Antibody binding to a DUF4367 domain protein from Araneus ventricosus

The target is a DUF4367 domain-containing protein from the spider Araneus ventricosus, possibly one domain of a longer chain. The site in question lies toward the C-terminus of this sequence, where two helical stretches and their connecting loop mix hydrophobic and charged side chains.

Target: MDISIEKLNANNYSTWKEDDKVVLREKGSWRIITEEEKVPNKLSGIEGEEVRTYQKLLKDYNLRKDRAYSVIYLSSEKEYRLLIAGIEDPVKAWKILEDVM

Starting antibody Fv: VH: EVQLVESGGGLVQPGGSLRLSCAASGFTSSAPFMHWVRQAPGKGLEWVAYINLKNGRKSYADSVKGRFTISADTSKNTAYLQMNSLRAEDTAVYYCARNGNIYIPGFAYWGQGTLVTVSS VL: DIQMTQSPSSLSASVGDRVTITCRASQSIDILLAWYQQKPGKAPKLLIYSATTLQSGVPSRFSGSRSGTDFTLTISSLQPEDFATYYCQQYWPYPFTFGQGTKVEIK

This is the structural model for those sequences.
């Protein structure tokens, strides 16, 4: 359970990327990063139990999206944390690191 | 002291070519991106192209794609914009621009610009 | 491509006025927006990046805010040196795009 990965620095992007992908998969977040998993759709006209099911799915999705950002941020050295600081969308954060590295 | 200095602007006929240079000096940290931004007389700013100095990736605005080529010589800290098949609408002041470091994504540094006039 | 729609195109104001300039992105750009000031014959100057973060050396009377795809530059008390043209810019993804500019003139 104690997985140690080297934080993102100027020299290790290709190793870091593969390690971070593994951590993101363990958190159930990798398919959000690849955009294979989309935000749950709210269908019009739903009531009662259907609204609660939608809300539960949305809450779970948002939690895993927040976890994706946290994994990327906390697995980065300070310089790269500053680059992505304040970005809400972990997909954009991931792609920005890919563009810079 | 950080400086960006453009050169190579001038008067050219439609269909002609020019090569612009942007010499960078005084940078103490690696900023991986160099950009060209142009401004036609009395008009707004238009991004033209970038190059990532670390990995060589490039991108162009649609208005110049296929006609302009961005390149760099990292040993001279200089970026270039080769402009071919020039048109009247390419008339503008051309600025080079750069982020200050990897942590500041906006264009913190600008040259003073070089004028390109495309006219018969 | 992402279009940046900036308004107004121009405005007249007096020293001491509160000035607000808006910019709307045609798609989500998260916080990836910068504001620039440009005076005639000069290169643009970075004021704000990441939608709300002041660039070093920029006076605190400048501020940026965001609501979804709507972005605002505010000058809380206009000074004589603030009469200029202001541009917003999205800086990811490529191609980068600028708003058309807002000229702030003395009344």
């Amino acid at each position: 359970m104690d997985i140690s990965i080297e934080k993102l620095n100027a020299n290790n992007y290709s190793t870091w990327k593969e390690d971070d992908k593994v951590v993101l998969r363990e958190k159930g977040s990798w398919r959000i990063i690849t955009e294979e998993e989309k935000v749950p759709n709210k269908l019009s006209g739903i009531e009662g139990e259907e609204v609660r099911t939608y809300q539960k799915l949305l809450k779970d999705y948002n939690l895993r999206k927040d976890r994706a950002y946290s994994v990327i941020y906390l697995s980065s050295e300070k310089e790269y944390r500053l680059l992505i600081a304040g970005i809400e969308d972990p997909v954009k954060a991931w792609k920005i690191l890919e563009d810079v590295m | 002291e950080v400086q960006l200095v453009e050169s190579g602007g001038g008067l050219v006929q439609p269909g002609g070519s020019l090569r612009l240079s942007c010499a960078a000096s005084g940078f103490t940290s690696s900023a991986p991106f160099m950009h060209w931004v142009r401004q036609a007389p009395g008009k707004g700013l238009e991004w033209v192209a970038y190059i990532n100095l670390k990995n060589g990736r490039k991108s162009y605005a649609d208005s110049v794609k296929g006609r302009f080529t961005i390149s760099a010589d990292t040993s001279k800290n200089t970026a270039y914009l080769q402009m071919n098949s020039l048109r009247a609408e390419d008339t503008a002041v051309y600025y080079c621009a750069r982020n200050g470091n990897i942590y500041i994504p906006g264009f913190a540094y600008w040259g003073q610009g070089t004028l390109v006039t495309v006219s018969s | 491509d992402i279009q940046m729609t900036q308004s107004p195109s121009s405005l007249s104001a007096s020293v001491g006025d509160r000035v607000t300039i808006t910019c709307r992105a045609s798609q989500s750009i998260d916080i990836l927006l910068a504001w620039y000031q440009q005076k005639p014959g000069k290169a643009p100057k970075l004021l704000i990046y990441s939608a709300t973060t002041l660039q070093s050396g920029v006076p605190s009377r400048f501020s940026g805010s965001r609501s979804g795809t709507d972005f605002t530059l505010t000058i809380s008390s206009l000074q004589p040196e603030d009469f200029a043209t202001y541009y917003c810019q999205q800086y990811w993804p490529y191609p980068f795009t600028f708003g058309q500019g807002t000229k702030v003139e003395i009344k």

Every structure and binding outcome here comes from computation, and none has been measured. Numbering is sequential along each chain, with antibody residues marked VH or VL. Each step edits the incumbent, the best design so far. At first this is the starting Fv, which the modelling cannot place reliably on the target.

Step 1. When VH R57Y is introduced, predicted binding declines. The edit trades a flexible, positively charged CDR-H2 side chain for an aromatic one. Neither version docks convincingly, so no contacts explain the decline.

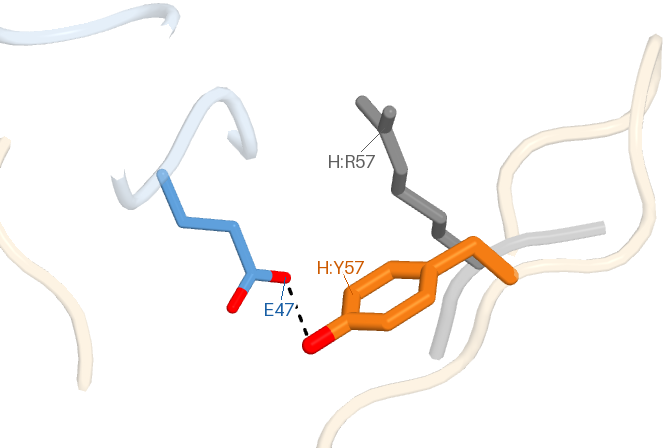
VH R57Y near target Glu47, with the old binder overlaid on the new pose; in close-ups the old side chain is gray, the new one orange and target residues blue. In every panel, a dashed line is a polar contact in that particular model; the text goes by what most predictions agree on, which may be fewer bonds.

Step 2. The VH N55H/R57F variant is expected to lose affinity. Both CDR-H2 positions gain rings and the arginine's charge is again removed, but the binder's placement remains uncertain.

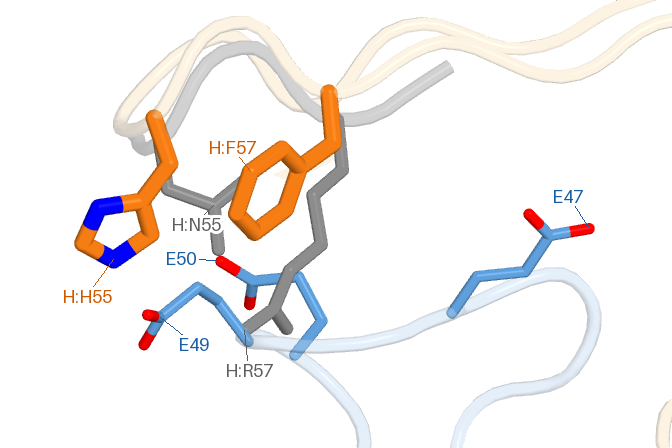
VH N55H/R57F with target Glu47, Glu49 and Glu50, the old binder overlaid on the new pose.

Step 3. The predicted affinity of the variant with VH K54I and VL S28Y comes out behind the incumbent's. Adding hydrophobic surface to CDR-H2 and CDR-L1 yields no dependable binding mode.

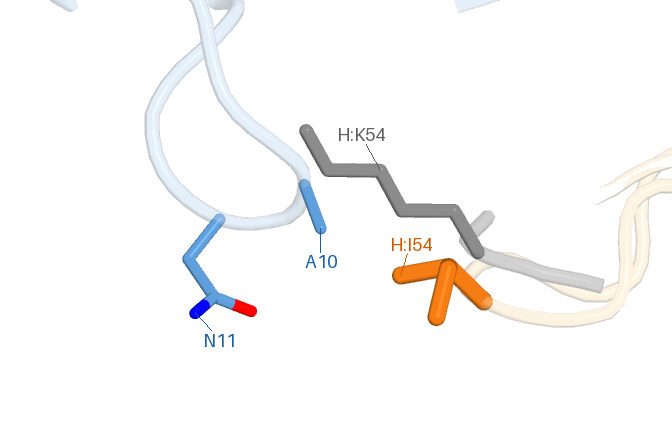
VH K54I with target Ala10 and Asn11, the old binder overlaid on the new pose.

Step 4. With VH R57Y/Y103F, the modelled complex is weaker. This repeats the first edit and removes a hydroxyl from CDR-H3. The pose is still unresolved, leaving the hydroxyl's role unknown.

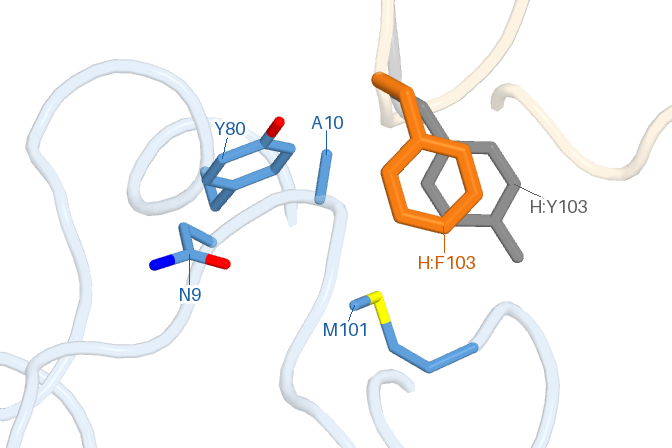
VH Y103F with target Asn9, Ala10, Tyr80 and Met101, the old binder overlaid on the new pose.

Step 5. VH I102Y performs worse than the incumbent in the prediction. A larger, aromatic residue at this CDR-H3 position does not settle the antibody onto a site, and the starting Fv stays in place.

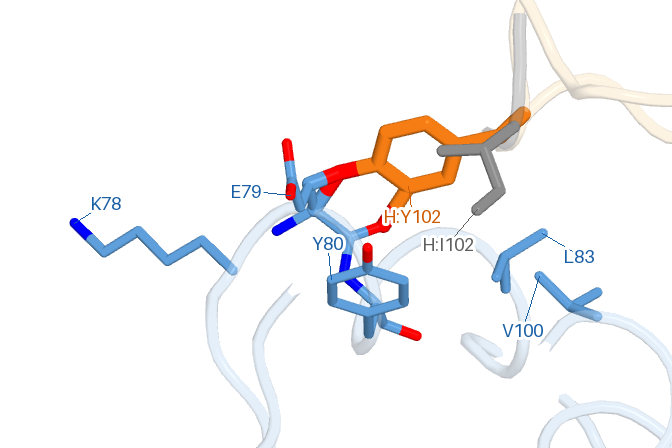
VH I102Y with target Lys78, Glu79, Tyr80, Leu83 and Val100.

Step 6. When VH I102L/P105L is introduced, predicted binding improves greatly. A well-defined complex appears, with VH Leu102 nestled against target Glu79, Tyr80 and Val100, and VH Leu105 against target Leu83. The leucines plausibly suit this largely hydrophobic patch, and removing proline may also let CDR-H3 change shape. The credit belongs to the pair, and both edits are carried forward.

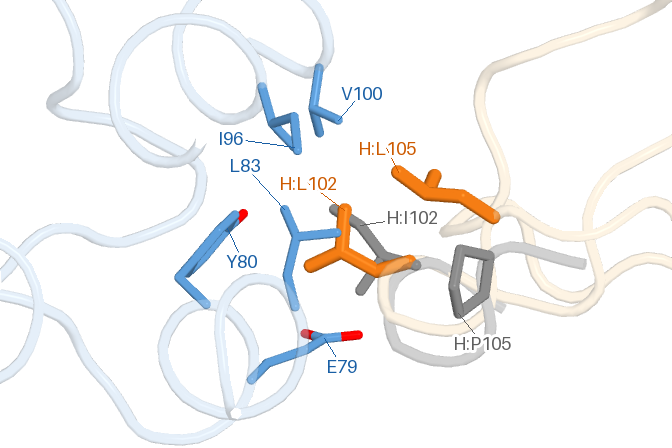
VH I102L/P105L with target Glu79, Tyr80, Leu83, Ile96 and Val100.

Step 7. The VL D30G/L32F variant is expected to lose much of the incumbent's affinity. In CDR-L1, VL Asp30 lies against target Ile87, Glu88 and Lys92 and hydrogen-bonds to the backbone of Glu88 and Asp89, despite the nearby negative charge of Glu88. VL Leu32 meets target Ile87 and Ile96. The variant has no reliable pose, perhaps because glycine gives up side-chain bonding, phenylalanine crowds the isoleucines, or both.

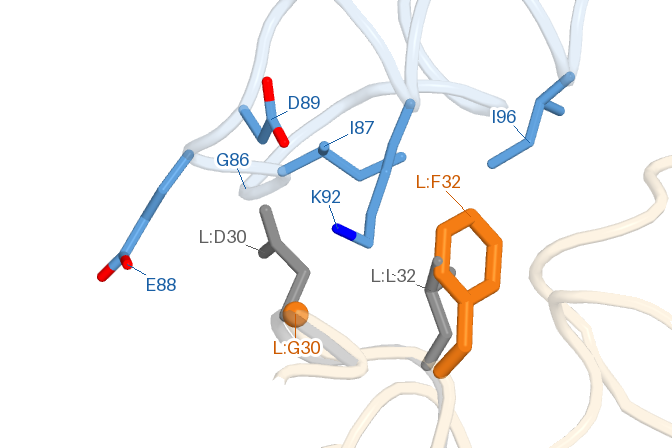
VL D30G/L32F, overlaid on the earlier pose, with target Gly86 through Asp89, Lys92 and Ile96.

Step 8. The computed affinity of VH F33D/Y103W comes out far behind. In the incumbent, VH Phe33 of CDR-H1 rests on target Asp99 and Val100, while VH Tyr103 covers target Leu82 and Leu83. The variant no longer docks convincingly. An aspartate could be repelled by Asp99, and tryptophan may be too bulky for the leucine surface, but the effects cannot be separated.

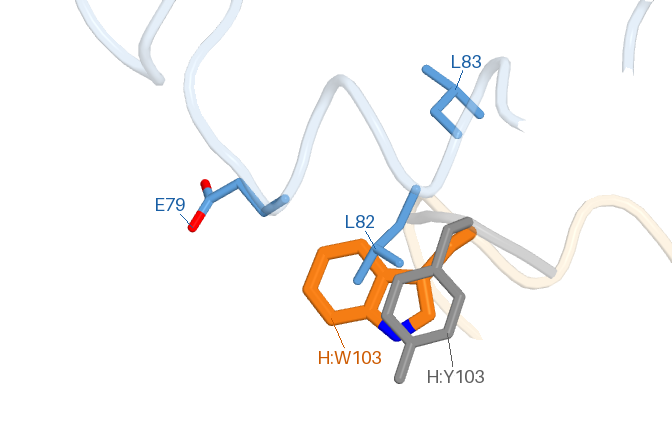
VH Y103W with target Glu79, Leu82 and Leu83.

Step 9. With VH Y50H/N55S, the modelled complex is tighter. Both CDR-H2 positions are peripheral: VH Tyr50 only grazes target Asp99, and VH Asn55 brushes target Glu98 through Met101. Afterward, VH His50 has no lasting contact and VH Ser55 just reaches Met101. The contacts do not explain the gain, though smaller side chains might ease the fit around the target's C-terminus. Both edits join the incumbent.

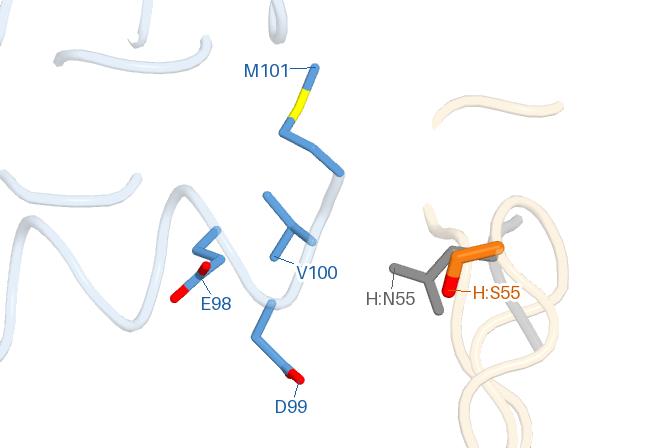
VH N55S with target Glu98, Asp99, Val100 and Met101.

Step 10. VH P32T/N52A performs far worse than the incumbent in the prediction. VH Pro32 sits against target Val100, a contact threonine does not hold. VH Asn52 hydrogen-bonds to the backbone of target Asp99, whereas alanine lacks the amide and only skims that residue. Either loss could loosen the grip on the end of the helix.

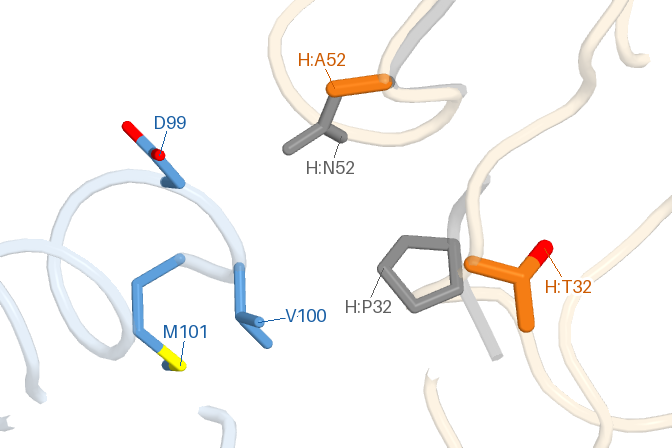
VH P32T/N52A with target Asp99, Val100 and Met101.

Step 11. When VH N52G/R57T is introduced, predicted binding declines sharply. Alongside the bond from VH Asn52, VH Arg57 hydrogen-bonds to the backbone of target Glu98 and Asp99. Helix ends typically expose carbonyl oxygens that welcome such donors. Glycine has no side chain and threonine has little reach, which may be why the pose becomes uncertain.

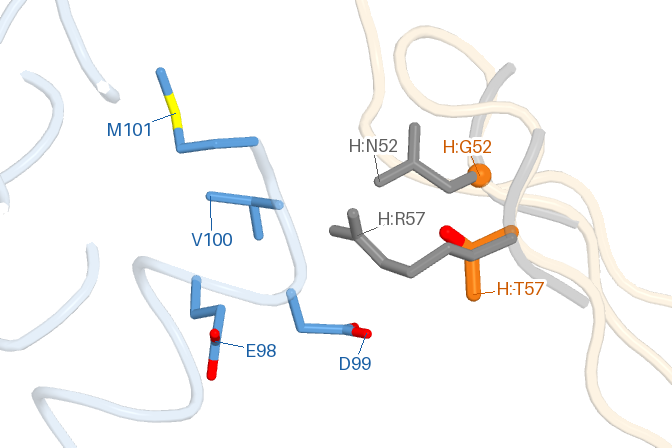
VH N52G/R57T, overlaid on the earlier pose, with target Glu98 through Met101.

Step 12. The variant with VH R57I and VL I31Y is expected to lose affinity by a wide margin. Isoleucine keeps none of the arginine's hydrogen bonds. VL Ile31 touches target Gly86 and Ile87; tyrosine retains only Gly86, adding a backbone-to-backbone hydrogen bond there. Elsewhere, VH Tyr103 reaches target Glu79 and VL Asp30 forms a salt bridge with target Lys92, while VL Leu32 leaves target Ile96. The new contacts apparently cannot repay the losses.

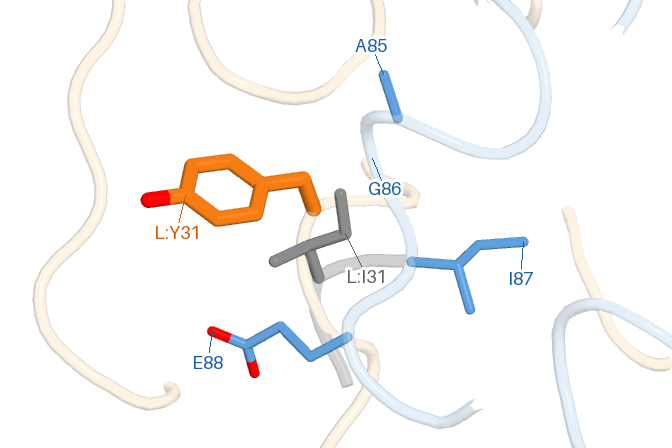
VL I31Y with target Ala85, Gly86, Ile87 and Glu88.

Step 13. The predicted affinity of VH F33V/L102T comes out far behind. VH Val33 keeps target Val100 but loses Asp99, and the small, polar VH Thr102 holds none of the leucine's contacts. VH Pro32 also leaves Val100. New packing of VH Arg57 on target Glu98 and VL Tyr94 on target Asp99 seems a poor exchange for this hydrophobic cover.

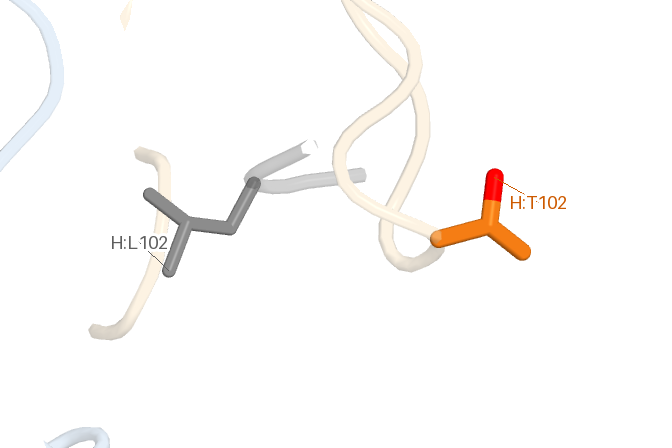
VH L102T, with the old binder overlaid on the new pose and no target residue near enough to draw.

Step 14. With VH L102M/L105S, the modelled complex is much weaker. VH Met102 contacts target Leu82 in place of Glu79, Tyr80 and Val100. VH Ser105 gives up target Leu83, and VL Leu32 loses target Ile96. Methionine is still hydrophobic, so its shift suggests that shape matters, although the serine could have displaced the loop.

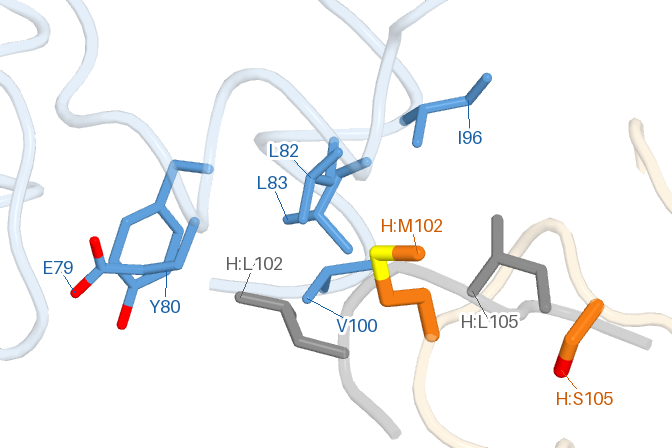
VH L102M/L105S with target Glu79, Tyr80, Leu82, Leu83, Ile96 and Val100.

Step 15. VH L102V/L105A performs worse than the incumbent in the prediction. VH Val102 moves onto target Leu83, VH Ala105 makes no sustained contact, and VH Tyr103 loses target Leu82. Both replacements are nonpolar but probably too short to fill the space the leucines occupy.

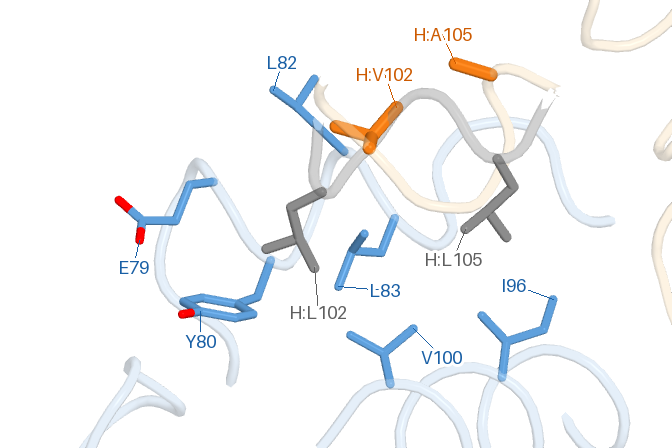
VH L102V/L105A with target Glu79, Tyr80, Leu82, Leu83, Ile96 and Val100.

Step 16. When VH L102Y is introduced, predicted binding declines. Tyrosine keeps target Val100 but loses Glu79 and Tyr80. This lone edit shows a preference for leucine at this position, presumably because a large, flat ring fits less well between those residues. The incumbent remains the design from step 9.

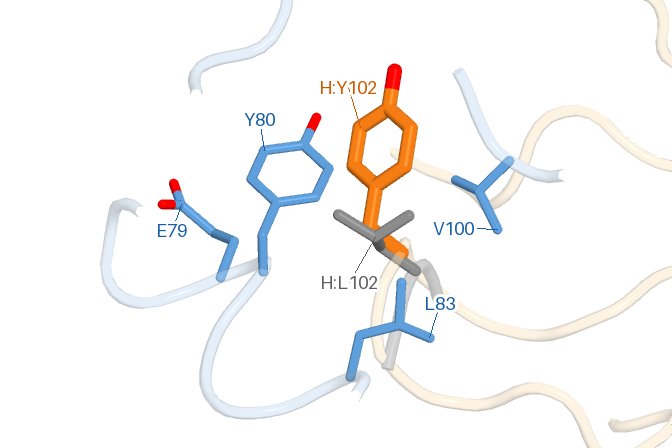
VH L102Y with target Glu79, Tyr80, Leu83 and Val100.

Step 17. The VH G106A variant is expected to gain affinity. Neither glycine nor alanine stays in touch with the target, and VL Leu32 loses its contact with target Ile87, so the contacts offer no explanation. Alanine may restrain CDR-H3 in a useful shape. The edit is kept.

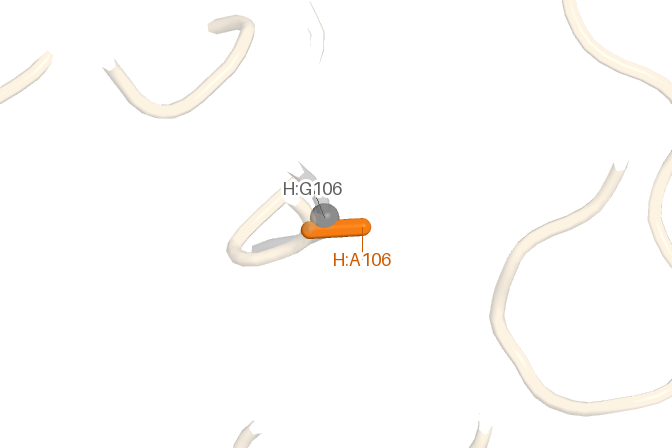
VH G106A, with no target residue near enough to draw.

Step 18. The computed affinity of the variant with VH R57W and VL S28V comes out far behind. VH Arg57 bonds to the backbone of target Glu98 and Asp99, while VL Ser28 only brushes target Lys92. The variant cannot be placed reliably. Losing the arginine is the likelier cause, though the pairing leaves this unproven.

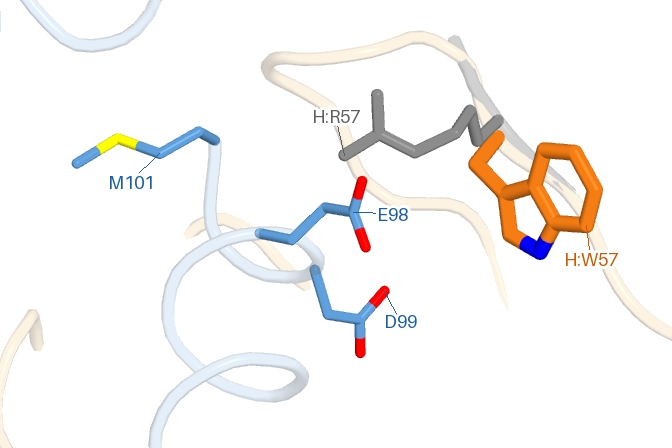
VH R57W, overlaid on the earlier pose, with target Glu98, Asp99 and Met101.

The best design is the one from step 17, carrying VH Y50H/N55S/I102L/P105L/G106A and the original VL. It is predicted to bind far better than the starting Fv, through a confidently modelled interface.

Final design: VH: EVQLVESGGGLVQPGGSLRLSCAASGFTSSAPFMHWVRQAPGKGLEWVAHINLKSGRKSYADSVKGRFTISADTSKNTAYLQMNSLRAEDTAVYYCARNGNLYILAFAYWGQGTLVTVSS VL: DIQMTQSPSSLSASVGDRVTITCRASQSIDILLAWYQQKPGKAPKLLIYSATTLQSGVPSRFSGSRSGTDFTLTISSLQPEDFATYYCQQYWPYPFTFGQGTKVEIK

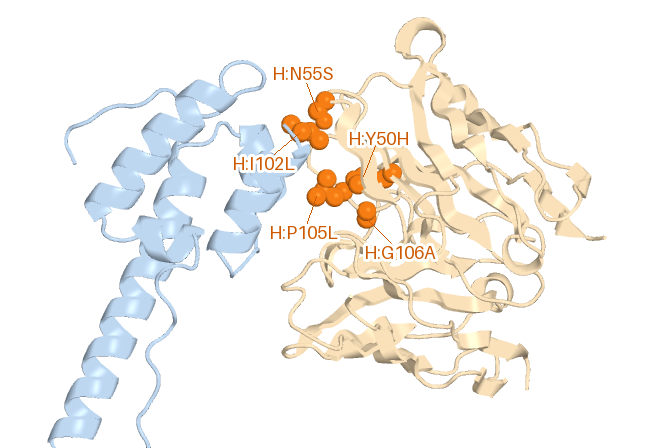
The whole final complex, with the target pale blue, the binder pale orange and side chains that differ from the start as orange spheres.

The predictions favor a hydrophobic CDR-H3 flanked by polar anchors. At the center, they favor VH Leu102 against target Glu79, Tyr80 and Val100, VH Tyr103 over target Leu82 and Leu83, and VH Leu105 on Leu83, with alanine preferred to glycine at VH 106. At the target's C-terminus, they favor the aromatic VH Phe33 on Asp99 and Val100, and two hydrogen-bond donors, VH Asn52 and Arg57, toward the backbone there.

The light chain holds the target's loop and the helix after it. VL Asp30 bonds to the loop backbone, the aliphatic VL Ile31 and Leu32 cover target Gly86, Ile87 and Ile96, and framework VL Arg66 forms a salt bridge with target Glu88. VL Trp92 lies against target Lys92, Lys95 and Ile96 and hydrogen-bonds to Asp99. VL Arg66 and Trp92 are never edited, so their importance rests on the structure alone.

The predictions disfavor shorter, polar or aromatic replacements for the CDR-H3 leucines, smaller or acidic residues at VH 33, and removal of the side chains that bond to the target's backbone. Every variant lacking VH Arg57 fares worse. Much of this evidence comes from paired edits, so it supports keeping these groups intact more firmly than it ranks their members.